Fitting an antibody to a charged face of Cas2

The site on this bacterial CRISPR-associated endoribonuclease mixes positive and negative side chains with exposed backbone and a small hydrophobic patch. A binder has to cover the nonpolar surface without stranding the polar groups beside it.

Target sequence: MMFVLVAYDISDTSRRNRVAKILSSCGERVNFSVFECEFKKAEIFRKLKRELKGAIRPKEDHVRYYPICRKCRNKISVQGYGGTTGHETVRFA

Starting antibody Fv: VH: QVQLQQSGAEVMKPGASVKISCKGTGYTFTDYNMEWVKQRPGHGLERIGEIDLESGKANYNEKFRGKATFTADKSSKTAYMQLSSLTSEDSAVYYCARADMYVEALVYWGQGTSVTVSS VL: DVLMTQTPLSLPVSLGDQASISCRSSQSLKSTYKYILLEWYLQKPGQSPKLLIYKVSKRLSGVPDRFSGSGSGTDFTLKISRVEAEDLGVYYCFQDQETPPTFGGGTKLEIK

The two are predicted to dock like this:
Amino acid sequence: MMFVLVAYDISDTSRRNRVAKILSSCGERVNFSVFECEFKKAEIFRKLKRELKGAIRPKEDHVRYYPICRKCRNKISVQGYGGTTGHETVRFA
Amino acid sequence: QVQLQQSGAEVMKPGASVKISCKGTGYTFTDYNMEWVKQRPGHGLERIGEIDLESGKANYNEKFRGKATFTADKSSKTAYMQLSSLTSEDSAVYYCARADMYVEALVYWGQGTSVTVSS
Amino acid sequence: DVLMTQTPLSLPVSLGDQASISCRSSQSLKSTYKYILLEWYLQKPGQSPKLLIYKVSKRLSGVPDRFSGSGSGTDFTLKISRVEAEDLGVYYCFQDQETPPTFGGGTKLEIK
């Protein structure tokens, strides 16, 4: 089980949205351009890297991968409210 | 506070074209694609496609290629869908919708625009 | 295209009943990654569709916990543990796993 923080800097909206959609399948968005992703095997993580390589323009776009060890993951601290404040304006009624 | 406000109902003749507008307020308009959905009475929902509001690039479901054309005006924060060569099968309610950043799904919907094509 | 078939087409219930709505895809919705991009929407009479569930089982903020989603492969289910009057309307499943994204045909939840 691998835990990887993925951060990206992509100015083109279409490419950014594609990258975000792929990363949404891997885990949870925790900031505007940051996802916390989980992979059962290192092979699946390598597949993600290949897929994102095909989705970006390397001369314009930037993606960083921060593998986080299991012990360090348990020590992640959060301050402030969650990034889901926009959801509070959407009502089921 | 995100709101998508669509233009009013349209009654059209076969063969005509119609242009539906969708104004997005309460957010940075170009940060999100605008998606378009068709609802015929009794036929449920159909996704037509989407437009990248920053670049103007559109991606259409093949079924709607040549039928629907997406454009946008960044200065007025308005997306448009034009339907050409109208037939009775184009009579539907059309929605614009936008994904939520954290959910990555269509959370914000316009109120719908009814298009009626009468012979 | 992935065809999404919903059953039943109409589901008459009494208030307080449990309701179960099925959505079947024409091909397996498998992700190499953690989540399958499958969603449930409710459209109440005269209203726009509203998202209820995303990623198979995650409730949108503000959606009551009587709604639950489950499933994998080709078979997906939305359950409502105790139907209330505000739950009436048409439910649509939606897959965004395969291109093009497609909706199910809808299931009308209505009073007996």

All structures and outcomes here come from computational prediction, not measurement. Numbering is sequential along each chain. Antibody residues are marked HC (heavy chain) or LC (light chain), and unmarked residues are the target's. Each candidate is compared with the reference, the best design so far.

What does HC Y102→W do? This CDR-H3 tyrosine rests against R29 and H87. Predicted affinity increases, and the candidate becomes the reference. Tryptophan keeps both contacts and adds N31, probably because its larger ring covers more surface.

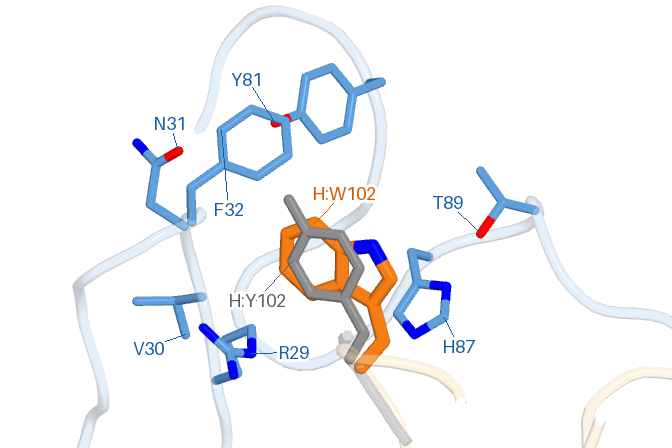
HC Y102→W near R29, N31 and H87, with the old side chain gray, the new one orange and target residues blue. The close-ups each come from a single predicted structure, whose polar contacts are dashed; the description keeps to bonds found in a majority of the models.

What about HC M101→E + HC E104→N + LC D96→R? The methionine packs against R29 and F32, while the two acids form salt bridges with R29 and K21, respectively. The candidate comes out behind in the prediction. HC N104 hydrogen-bonds to S24, but both bridges and the methionine's packing are gone, and any of these losses could matter.

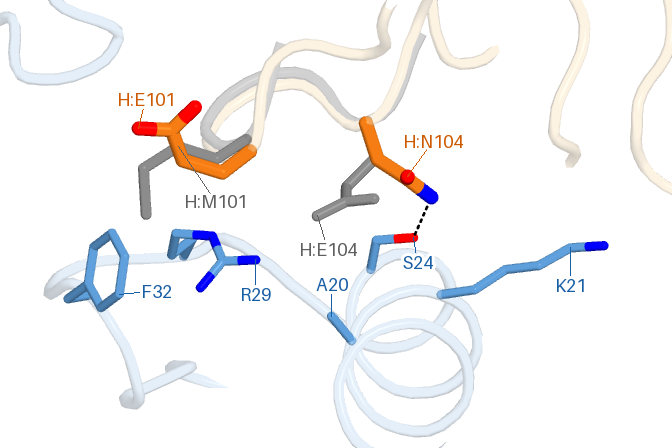
HC E104→N and HC M101→E near S24, R29 and F32.

How does HC T30→V + HC E104→D + LC Y33→L fare? The threonine makes a backbone hydrogen bond to T13, and the glutamate pairs with R29. The CDR-L1 tyrosine lies against S25, C26, F39, I44 and L48 and hydrogen-bonds to E51. The calculation strongly disfavors this candidate and finds no reliable pose. Losing the well-connected tyrosine is a plausible cause, though not an isolated one.

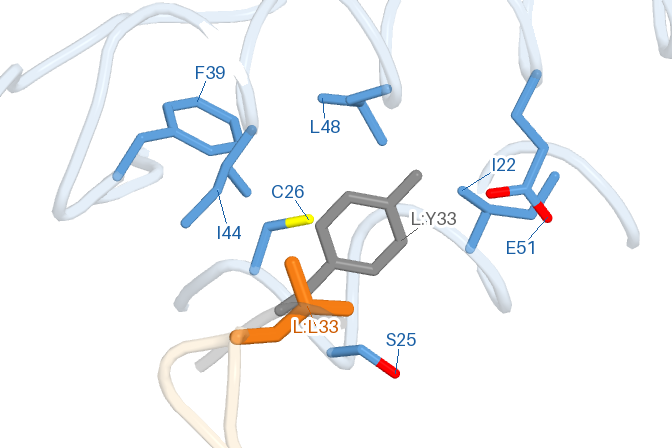
LC Y33→L near C26, F39, I44, L48 and E51.

What follows from HC Y108→D + LC S31→T + LC Y35→F? Of these, only LC Y35 steadily touches the target, lying along S25, G27 and E28 and hydrogen-bonding to E28 and the S25 backbone. Binding is much less likely, by the model. With no dependable pose, the lost hydroxyl cannot be separated from indirect effects of the other changes.

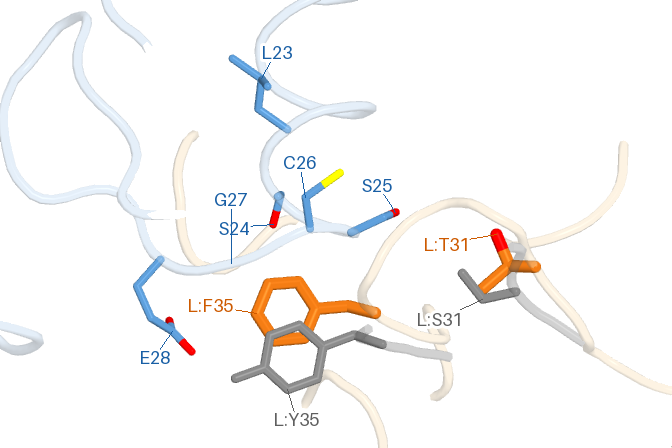
LC Y35→F and LC S31→T laid onto the reference pose near S25, G27 and E28.

Does HC Y32→F matter? This CDR-H1 tyrosine only grazes N17. Predicted affinity is essentially unchanged, so the reference stays. Phenylalanine just brushes T13 and N17, suggesting that the hydroxyl contributes little.

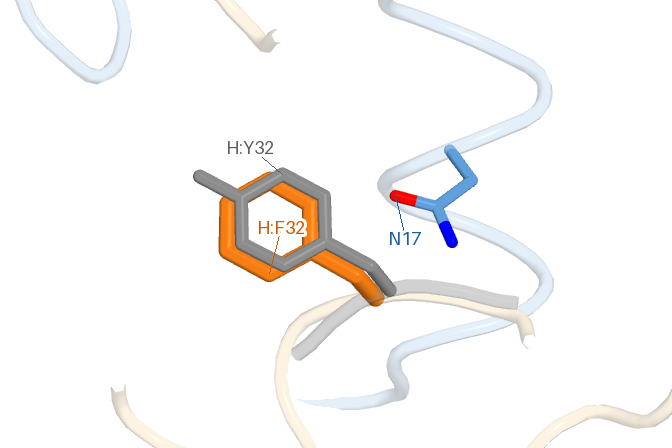
HC Y32→F beside N17.

What happens with HC W102→Y + LC Y33→Q + LC Y35→T? These three rings cover R29, the patch around F39 and the stretch around S25, respectively. The combination is predicted to destabilize the complex severely, leaving its pose uncertain. It undoes the earlier tryptophan gain and probably sacrifices broad packing in CDR-L1.

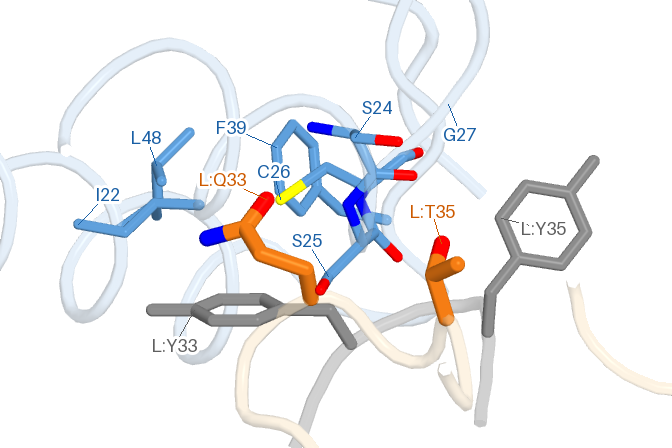
LC Y33→Q and LC Y35→T laid onto the reference pose near S25, C26, F39 and L48.

Where does HC Y108→K + LC K55→T lead? The tyrosine has no stable contact, whereas the CDR-L2 lysine hydrogen-bonds to S24 and G27 and pairs with E28. Predicted affinity decreases sharply, and no convincing pose emerges. Threonine is likely too short to replace the lysine, though a charge at HC 108 may also hurt.

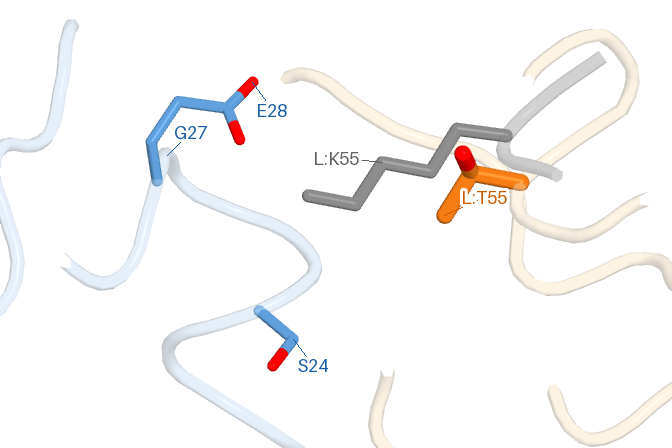
LC K55→T near S24, G27 and E28.

What is the effect of HC D31→S + HC E104→Y? These acids pair with R16 and R29, respectively. The prediction is about level, and neither change is kept. Serine skims T13 and N17, while tyrosine lies against A20, K21 and S24, perhaps offsetting the lost salt bridges.

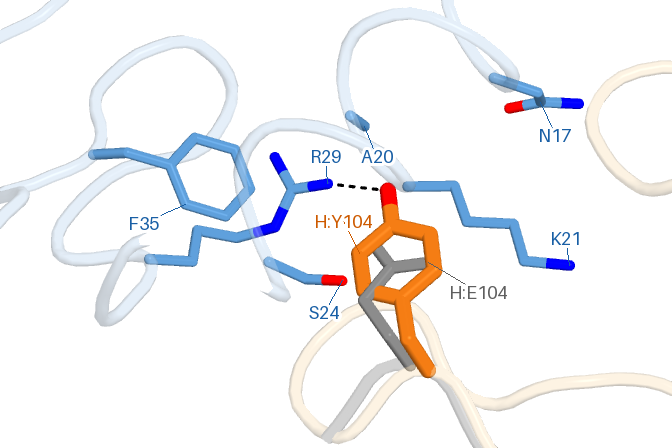
HC E104→Y near A20, K21, S24 and R29.

What does HC M101→E do alone? The CDR-H3 methionine contacts R29 and F32. The calculation disfavors the change. The backbone hydrogen bond to R29 survives, but the packing disappears and no salt bridge forms. Despite the nearby arginine, this spot appears to suit a nonpolar side chain.

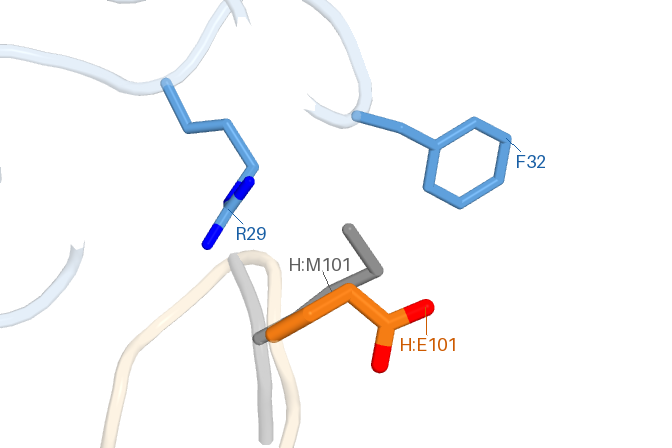
HC M101→E beside R29 and F32.

And LC K34→Y? This CDR-L1 lysine bonds to the S25 backbone, touches C26 and forms a salt bridge with E38. Predicted affinity decreases. Tyrosine preserves the first two contacts, so the lost charge pair is the likely cost.

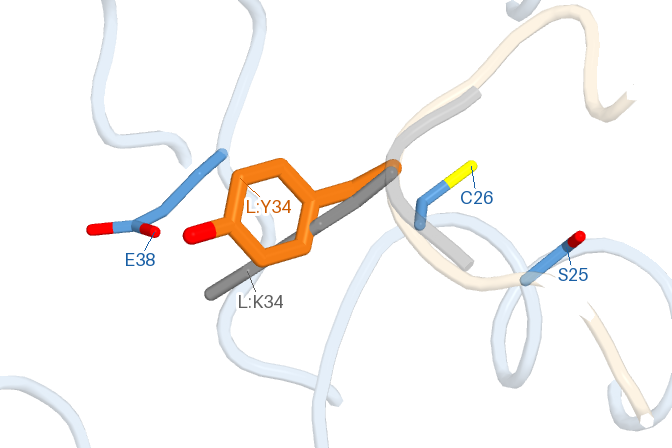
LC K34→Y near S25, C26 and E38.

How about HC M101→E + LC S31→H? The methionine sits against R29 and F32, and the serine has no lasting contact. This candidate is less likely to bind, by the model. Histidine finds no steady partner, and glutamate again gives up the packing, which probably explains the result.

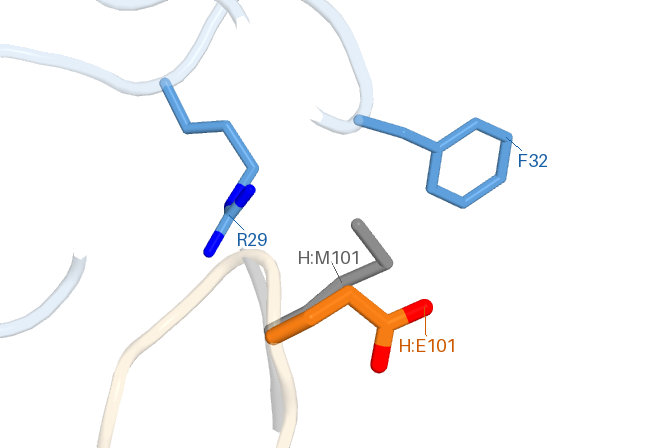
HC M101→E next to R29 and F32.

What comes of HC E54→D + LC D96→R? The CDR-H2 glutamate hardly reaches T13, and the CDR-L3 aspartate pairs with K21. The candidate comes out ahead in the prediction and becomes the reference. HC D54 settles against T13, which may help. LC R96, however, puts like charges together at K21, so the contacts explain the gain only partly.

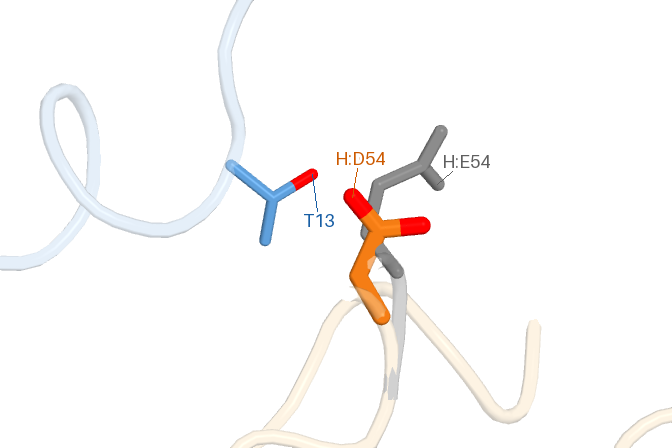
HC E54→D beside T13.

How does HC Y32→F + HC E104→N + LC L37→F compare? The tyrosine now has no steady contact, the glutamate touches S24 and pairs with R29, and the leucine grazes S25. The changes are predicted to stabilize the complex, and all carry forward. HC F32 stays clear of the target and HC N104 keeps S24 without the salt bridge, while LC F37 spreads over K21, S24 and S25. That added packing may be responsible, but it is not tested alone.

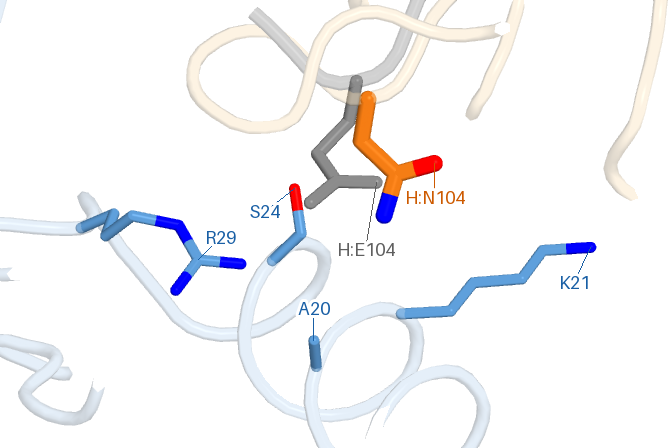
HC E104→N near K21, S24 and R29.

What about HC L53→P + HC A99→I + LC T99→D? None of these CDR residues consistently touches the target. The calculation favors the candidate, making it the reference. The replacements make no steady contact either, but HC T30 and HC D31 gain backbone hydrogen bonds to T13 and R16, while two hydrogen bonds elsewhere are lost. Altered loop shape is a possible explanation.

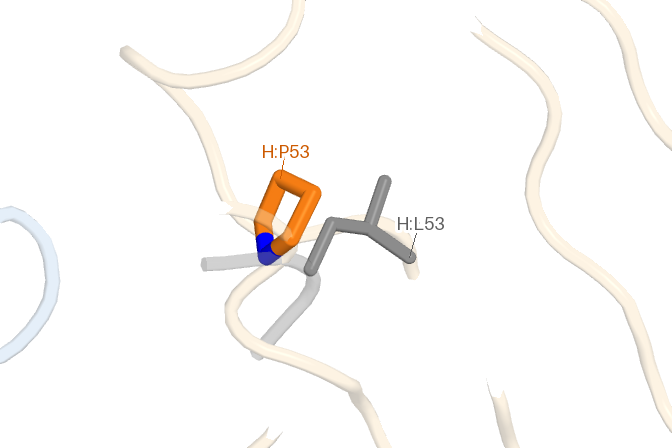
HC L53→P, with no target residue close enough to draw.

What does HC Y108→T + LC Y35→F + LC S61→Q do? HC Y108 now hydrogen-bonds to the G86 backbone and LC Y35 to E28, while the serine has no regular partner. Predicted affinity holds about steady, and the reference stands. Both hydrogen bonds vanish, but LC Q61 gains one to T85, and LC F35 retains its S25 backbone bond and its packing on S25 and G27. The hydroxyl therefore seems dispensable in this setting.

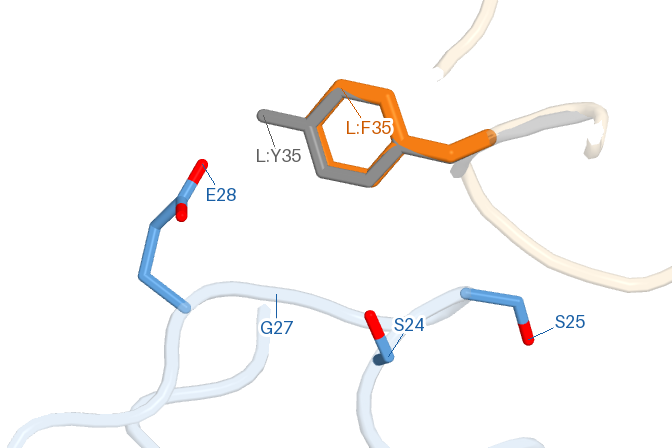
LC Y35→F near S25, G27 and E28.

The best design overall is the reference completed by HC L53→P + HC A99→I + LC T99→D. It comes out far ahead of the start in the prediction, with a confidently modelled interface.

Final sequence: VH: QVQLQQSGAEVMKPGASVKISCKGTGYTFTDFNMEWVKQRPGHGLERIGEIDPDSGKANYNEKFRGKATFTADKSSKTAYMQLSSLTSEDSAVYYCARIDMWVNALVYWGQGTSVTVSS VL: DVLMTQTPLSLPVSLGDQASISCRSSQSLKSTYKYIFLEWYLQKPGQSPKLLIYKVSKRLSGVPDRFSGSGSGTDFTLKISRVEAEDLGVYYCFQRQEDPPTFGGGTKLEIK

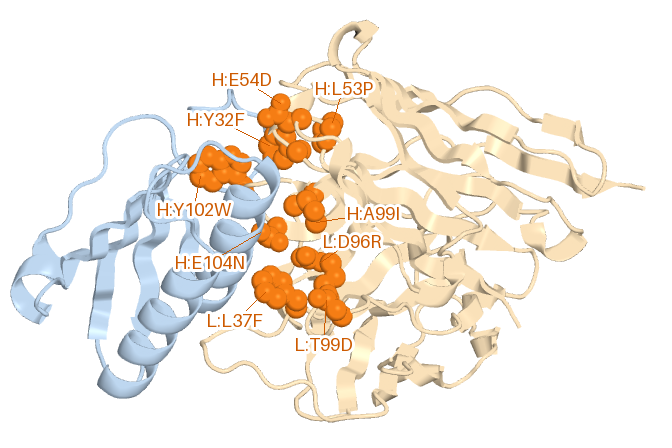
The final complex, with the target pale blue, the binder pale orange and changed side chains as orange spheres.

So what does this target want? The predictions favor tryptophan at HC 102 and nonpolar methionine at HC 101, together covering R29 through F32. In the light chain, they favor tyrosine at LC 33 against the hydrophobic patch, and aromatic rings at LC 35 and LC 37 around S25, although these preferences rest on combined changes. Lysine suits LC 34, opposite E38, and probably LC 55, beside S24. The starting salt bridges to R29 and K21 appear expendable.

The predictions argue against glutamate at HC 101 and tyrosine at LC 34. Less certainly, they warn against smaller side chains at LC 33 or LC 55 and charges at HC 108.